User: The target is a YcfA family protein from Bacteroidota: MNLSPKNLIKILEQHGFIFKRSKGSHHLYFNPITNKTVIVPVHGGKDMKKGTFLAVLKQAGIDKTILD

The starting antibody Fv, with heavy (HC) and light (LC) chains each numbered sequentially, is: VH: EVQLVQSGAEVKKPGESLKISCKGSGYIFTNSFFGWVRQMPGKGLEWMGIIFLGLAAARYSPSFQGQVTISADKSISTAYLQWSSLKASDTAMYYCARLPVDYEIGQWFEYWGQGTLVTVSS VL: QSVLTQPPSVSGAPGQRVTISCTGSSSNIGAGEGVHWYQQLPGTAPKLLIYGNDERPSGVPDRFSGSKSGTSASLAITGLQSEDEADYYCQSEDFKNNVLVFGGGTKLTVL

Backbone model:
């Protein structure tokens, strides 16, 4: 499983999320269809913990089965 | 060059159904947002809703929620606007537009289709 | 009734400067997102003129400019030409209602 912030951002964009802003290591993404905002933690491009990656998908309303 | 081509003018009677289309060409990608705008005769512009082409997921203006259906077919880069039962008050010009979205700038109507005139009369 | 208020009409002579106002509230223009402007020539679709308060898309002459202050925005047209005769609409987002809103429109007449 690719746990990079890059991969998470790609998945978010494929689901209608767009970049909103960054504040430090927190990159905010917004979906104009669902009006949802999610936070992607980006720590020097390091891979995310699996739990954090899946929590962002859940907050975004994206089914984790897309990772299969 | 990005182009949006809408289906032709329609003359309908009250109670009839209608589905009009907006086909994107040029460099249209499935991650695009399309919007629908109504302009009643002699009146201004009214936002009806927005759709994400990639998932055909739509959000409606409260003024149009439940009155129209916005849908899409990403395989042909086409968005649709549909009525199940037209009213005379639906007589208007309908525009589609491609909407960029940016957190600082917001949402705006970058490219517009030529419009589809819908006339509903008995 | 439009949430964004524009004068119904403005006029100017060729070569002059005109401005078109767009007055909103703290829930839309005042909330910090951009104001956008559209030109609609008679019998045609609207065309993007200004986005993000003051940005011009490619192909729009620099005699068109936009600005925003507080809860109001303004479109300025300098060196007025007869082909500028059109309807002009401002547009923003209303955060209170999560809707995109257009101003009521302003008819520009070139004298």
């Amino acid at each position: 499983m690719n746990l990079s912030p890059k991969n998470l951002i790609k998945i978010l964009e494929q689901h209608g999320f767009i970049f909103k802003r960054s504040k430090g290591s927190h990159h905010l993404y917004f979906n104009p269809i669902t009006n949802k905002t999610v936070i992607v933690p980006v720590h020097g491009g390091k891979d995310m913990k699996k739990g954090t990656f899946l929590a962002v998908l859940k907050q975004a309303g994206i089914d984790k089965t897309i990772l299969d | 060059e990005v182009q949006l081509v809408q289906s032709g003018a329609e003359v309908k009677k009250p109670g009839e159904s209608l589905k009009i289309s907006c086909k994107g060409s040029g460099y249209i990608f499935t991650n695009s947002f399309f919007g629908w705008v109504r302009q009643m005769p002699g009146k201004g512009l009214e936002w009806m809703g927005i759709i994400f082409l990639g998932l055909a997921a739509a959000r409606y203006s409260p003024s149009f929620q439940g009155q129209v259906t916005i849908s899409a077919d990403k395989s042909i880069s086409t968005a649709y606007l549909q009525w199940s039962s037209l009213k005379a008050s639906d007589t208007a010009m309908y525009y589609c537009a491609r909407l960029p979205v940016d957190y600082e700038i917001g949402q705006w109507f970058e490219y517009w289709g030529q419009g589809t005139l819908v006339t509903v009369s008995s | 009734q439009s949430v964004l208020t524009q004068p119904p009409s403005v006029s100017g002579a060729p070569g002059q400067r005109v401005t078109i106002s767009c007055t909103g509230s703290s829930s839309n223009i005042g909330a910090g997102e951009g104001v956008h402007w559209y030109q609609q020539l008679p019998g045609t679709a609207p065309k993007l003129l200004i986005y993000g308060n003051d940005e011009r898309p490619s192909g729009v002459p620099d005699r068109f400019s936009g600005s925003k202050s507080g809860t109001s925005a303004s479109l300025a047209i300098t060196g007025l030409q007869s082909e500028d005769e059109a309807d002009y609409y401002c547009q923003s987002e209303d955060f209170k209602n999560n809707v995109l809103v257009f101003g009521g429109g302003t008819k520009l007449t070139v004298l």

All structures and effects on binding here are a prediction model's presumably reasonable guesses, not measurements. What does HC F52->M do in the first round?

Expert: Predicted affinity decreases. HC F52, in CDR-H2, lies against target Q14, H15, G16 and I33, and with methionine the antibody cannot be placed reliably. A flexible chain probably covers this patch less well than a flat ring.

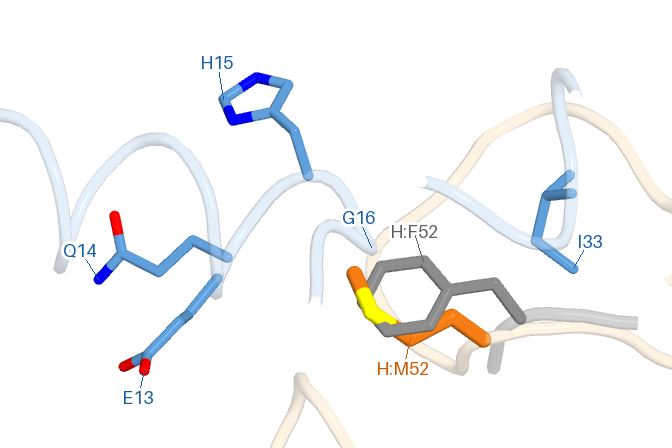
HC F52->M near target E13, Q14, H15, G16 and I33, with the old side chain gray, the new one orange and target residues blue. Throughout, dashed lines are the polar contacts of just the one model drawn; the text follows the consensus of the predictions, so the two can differ.

User: And HC F33->H?

Expert: This lowers predicted affinity. HC F33, in CDR-H1, rests on target G16, P32 and I33, while histidine leaves the binding mode uncertain. Its polar ring may be a poor match for that nonpolar surface.

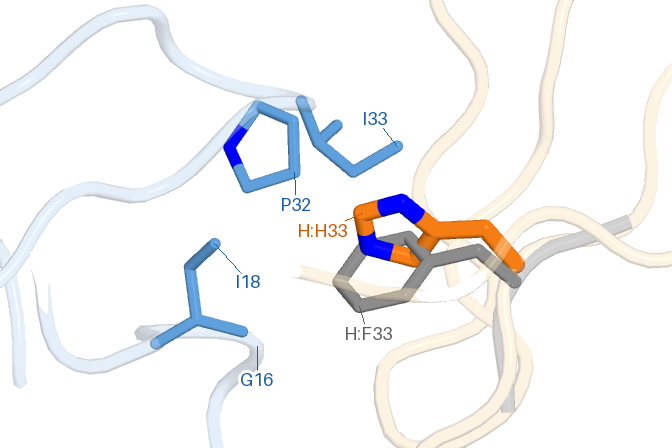
HC F33->H, overlaid on the earlier pose, with target G16, I18, P32 and I33.

User: What about HC A58->L?

Expert: Predicted affinity falls. This CDR-H2 alanine only grazes target I33, and the variant has no dependable pose. There may be too little room for leucine.

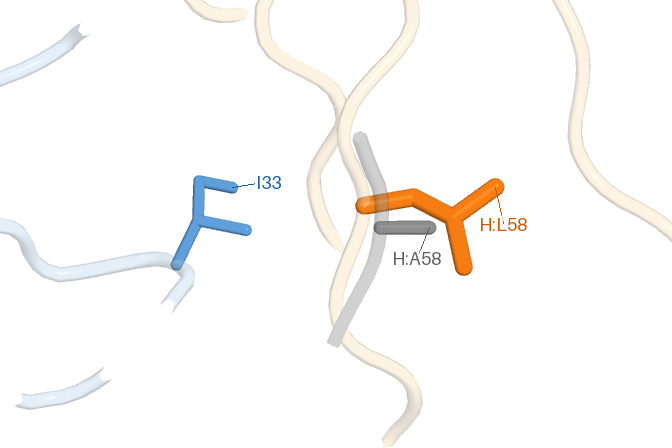
HC A58->L beside target I33.

User: How does HC F52->G/V101->P fare?

Expert: The pair decreases predicted affinity. Glycine removes the ring covering target Q14 to G16 and I33, while proline may reshape CDR-H3 where HC V101 meets target I18 and P32. No convincing complex emerges, and the two effects cannot be separated.

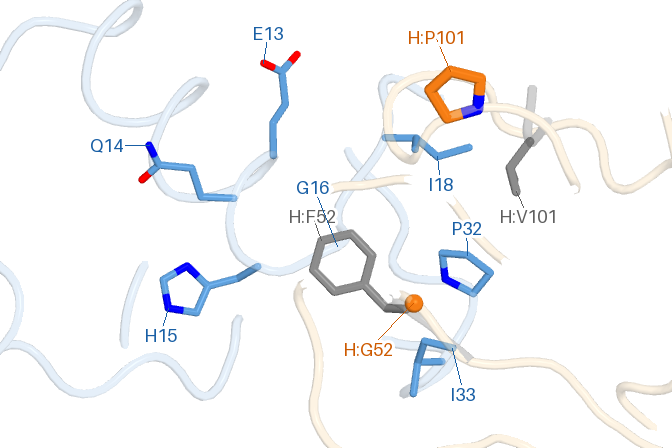
HC F52->G/V101->P, overlaid on the earlier pose, with target E13 to G16, I18, P32 and I33.

User: What happens with HC N31->T/L55->Q?

Expert: Predicted affinity is about the same, so the starting design remains the reference, the best so far. HC N31 brushes target E13 and Q14, and threonine brushes only E13. HC Q55 keeps leucine's contact with target H15 and adds a hydrogen bond to the target Q14 backbone, which may merely repay the cost of shedding water.

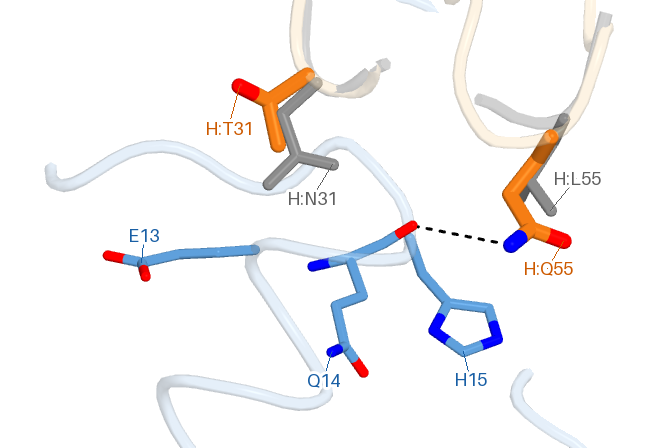
HC N31->T/L55->Q with target E13, Q14 and H15.

User: And HC Q107->L?

Expert: Predicted affinity increases sharply, and this variant becomes the reference. Glutamine at this CDR-H3 position hardly reaches target P32, whereas leucine settles against it, plausibly because a nonpolar side chain suits the proline ring.

Nearby contacts shift too. HC I50 now meets target P32, and HC Y103 gains contact with target I18 and a backbone-to-backbone hydrogen bond with target F19. HC V101 gives up its packing against target I18 and P32. Some of the benefit may come from this rearrangement.

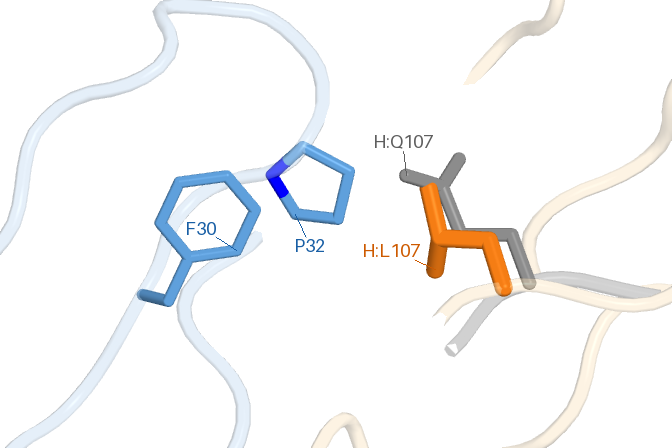
HC Q107->L with target F30 and P32.

User: What does HC I51->L/A58->F do to that reference?

Expert: It greatly decreases predicted affinity. Both original CDR-H2 residues only skim target I33, and the variant cannot be docked with confidence. Crowding at HC position 58 would fit the earlier leucine result, though HC I51->L may contribute.

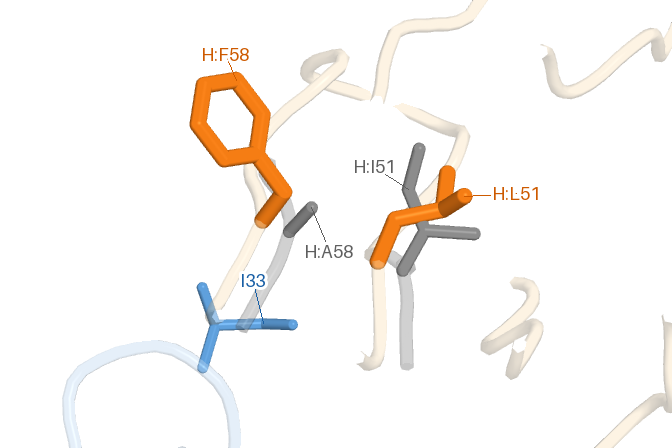
HC I51->L/A58->F beside target I33.

User: How about HC N31->R/Y103->I?

Expert: Predicted affinity holds roughly level, so neither replacement is kept. HC R31 turns a glancing contact with target E13 into packing and a salt bridge. HC I103 touches target I18, K20 and F30 as tyrosine does, but its backbone hydrogen bond goes to target K20 instead of F19. LC E33 also forms a salt bridge with target K20. Such charge pairs may be worth little near water, or the replacements may offset each other.

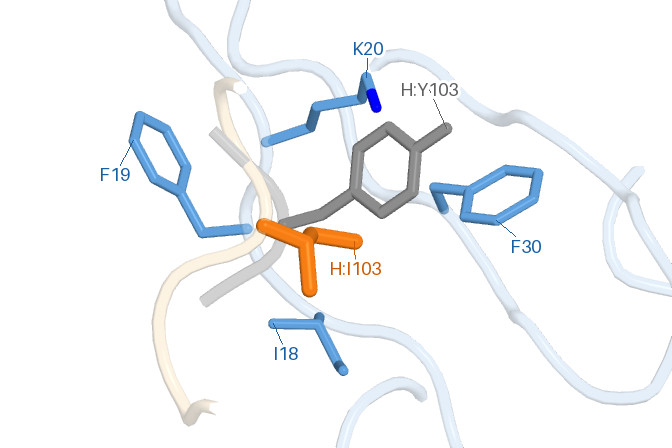
HC Y103->I with target I18, F19, K20 and F30.

User: And HC A56->G/L107->E?

Expert: There is a large decrease in predicted affinity, with no trustworthy pose. Glutamate puts a charge where leucine lies against target P32, which is probably unfavorable. HC A56 has no lasting target contact, but glycine could loosen CDR-H2, so either may be responsible.

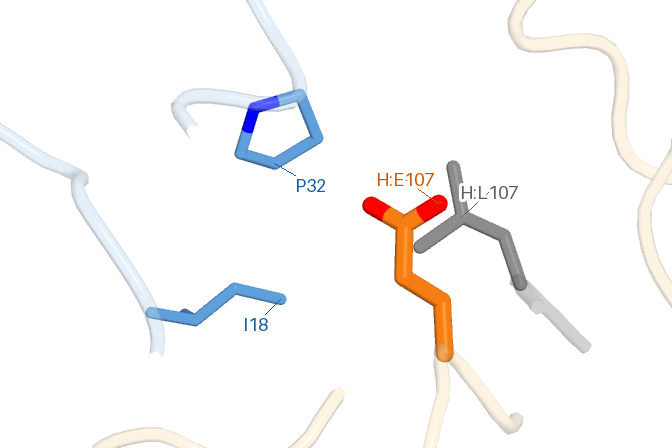
HC L107->E with target I18 and P32.

User: What comes of HC A57->W?

Expert: Predicted affinity drops steeply. The alanine makes only faint contact with target I33, and with tryptophan the arrangement of the complex is unclear. The large ring may crowd this edge of CDR-H2.

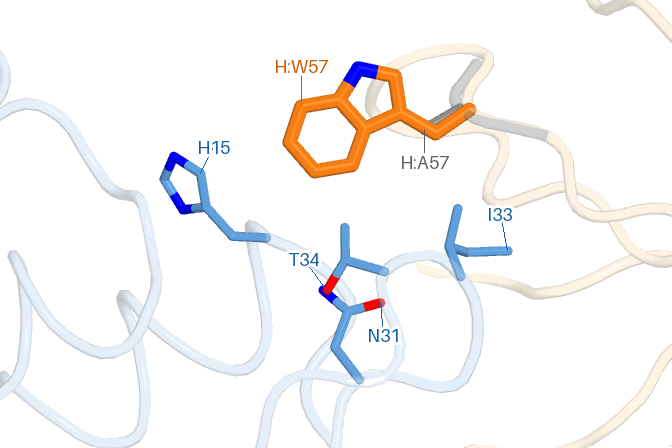
HC A57->W with target H15, N31, I33 and T34.

User: What about HC I51->T/L107->Y?

Expert: Predicted affinity decreases markedly. HC Y107 still rests on target P32, and HC T51, like isoleucine, just grazes target I33. However, HC I50 loses target P32, HC F52 loses target I33, and HC L55 moves from target H15 to I33, while HC V101 regains target I18. The larger tyrosine or the more polar threonine may be disturbing how CDR-H2 sits.

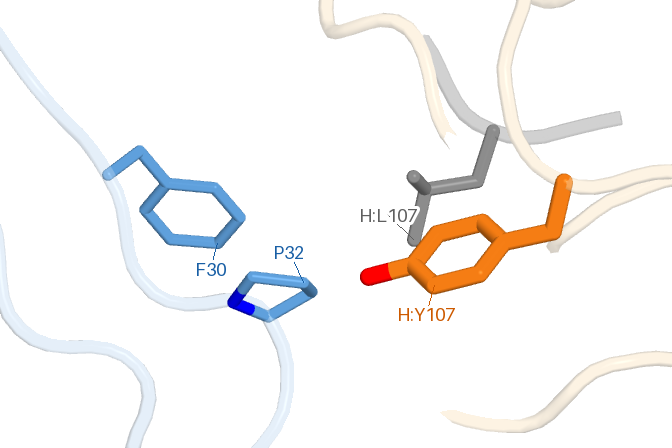
HC L107->Y with target F30 and P32.

User: And HC A57->I/Y103->D?

Expert: Predicted affinity is much lower, and the pose is unresolved. Aspartate is short and charged, so it probably cannot replace tyrosine's packing against target I18, K20 and F30. Isoleucine adds bulk near target I33, where tryptophan is also disfavored. This round isolates neither effect.

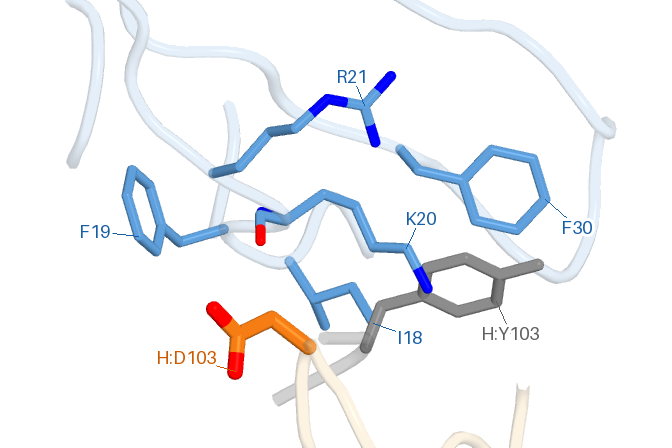
HC Y103->D with target I18, F19, K20, R21 and F30.

User: How does HC T30->A/I105->L fare?

Expert: Predicted affinity increases, and both replacements join the reference. Neither HC position 30, in CDR-H1, nor 105, in CDR-H3, touches the target consistently before or after. Elsewhere, HC F33 loses contact with target I18. The contacts do not explain the gain.

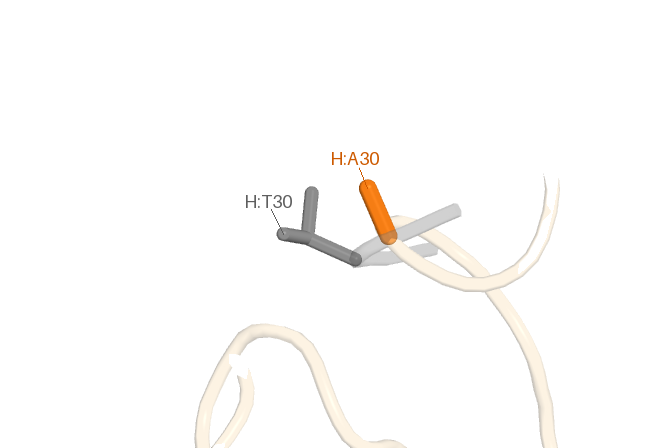
HC T30->A, with no target residue close enough to draw.

User: What does HC V101->F do?

Expert: It causes a steep decrease in predicted affinity. In the reference, valine only brushes target I18, and phenylalanine yields no reliable complex. The ring may not fit the way CDR-H3 lies against the target.

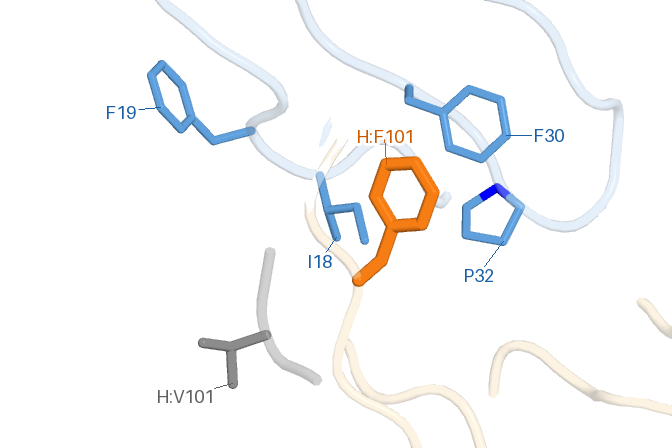
HC V101->F, overlaid on the earlier pose, with target I18, F19, F30 and P32.

User: And HC L55->Y/Y103->H?

Expert: Predicted affinity decreases greatly. HC Y55 keeps the contact with target H15 and adds a hydrogen bond to it. HC H103, however, retains only target I18, losing K20, F30 and the backbone bond with F19. HC D102 and E104 also come away from target F19. HC F33 regains target I18 and LC E33 forms a salt bridge with target K20, but the loosened CDR-H3 probably outweighs these additions.

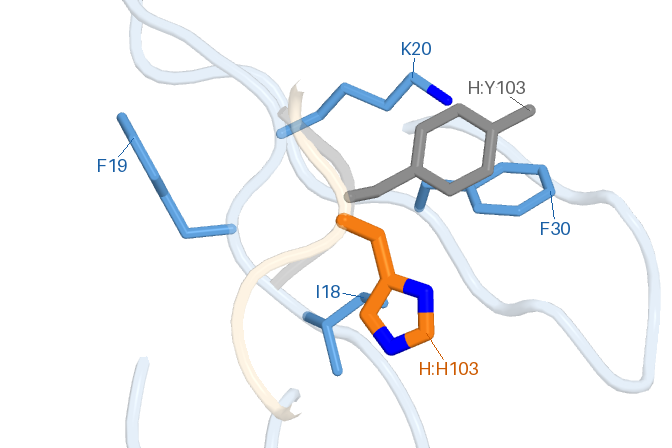
HC Y103->H with target I18, F19, K20 and F30.

User: Which design is best overall, and what does this target want from a binder?

Expert: The best carries HC T30->A/I105->L/Q107->L, with a confidently modelled interface and far higher predicted affinity than the start: VH: EVQLVQSGAEVKKPGESLKISCKGSGYIFANSFFGWVRQMPGKGLEWMGIIFLGLAAARYSPSFQGQVTISADKSISTAYLQWSSLKASDTAMYYCARLPVDYELGLWFEYWGQGTLVTVSS VL: QSVLTQPPSVSGAPGQRVTISCTGSSSNIGAGEGVHWYQQLPGTAPKLLIYGNDERPSGVPDRFSGSKSGTSASLAITGLQSEDEADYYCQSEDFKNNVLVFGGGTKLTVL

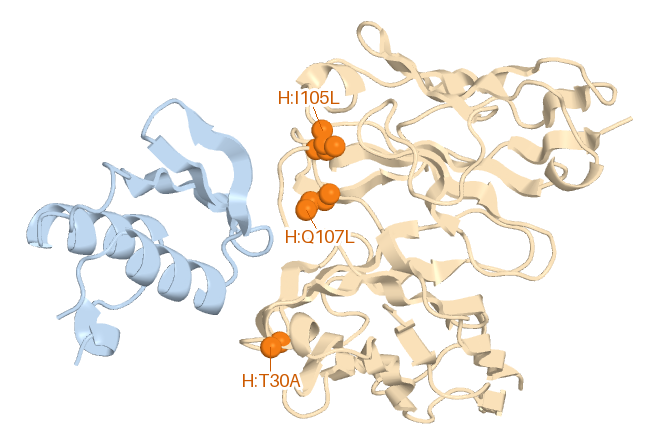
The whole final complex, target pale blue and binder pale orange, with side chains that differ from the start as orange spheres.

The predictions favor nonpolar cover for the target's P32 and I33 loop, supplied by HC F33, I50 and L107, with HC R59 hydrogen bonding to the target P32 backbone. Leucine at HC 107 is the clearest single gain. Phenylalanine is preferred at HC 33 and at HC 52, which spans target Q14 to G16 and I33, while HC L55 rests on target H15.

Along the target's strand, they favor a sizeable hydrophobic side chain at HC 103, tyrosine or possibly isoleucine, against target I18, K20 and F30. Its backbone hydrogen bond and the contacts of HC D102 and E104 with target F19 appear worth preserving.

They disfavor added bulk at HC 57, 58 and 101. Judging only from paired replacements, they also disfavor aspartate or histidine at HC 103 and glutamate or tyrosine at HC 107. Extra salt bridges and side-chain hydrogen bonds bring no evident gain in predicted affinity, so close nonpolar fit comes first.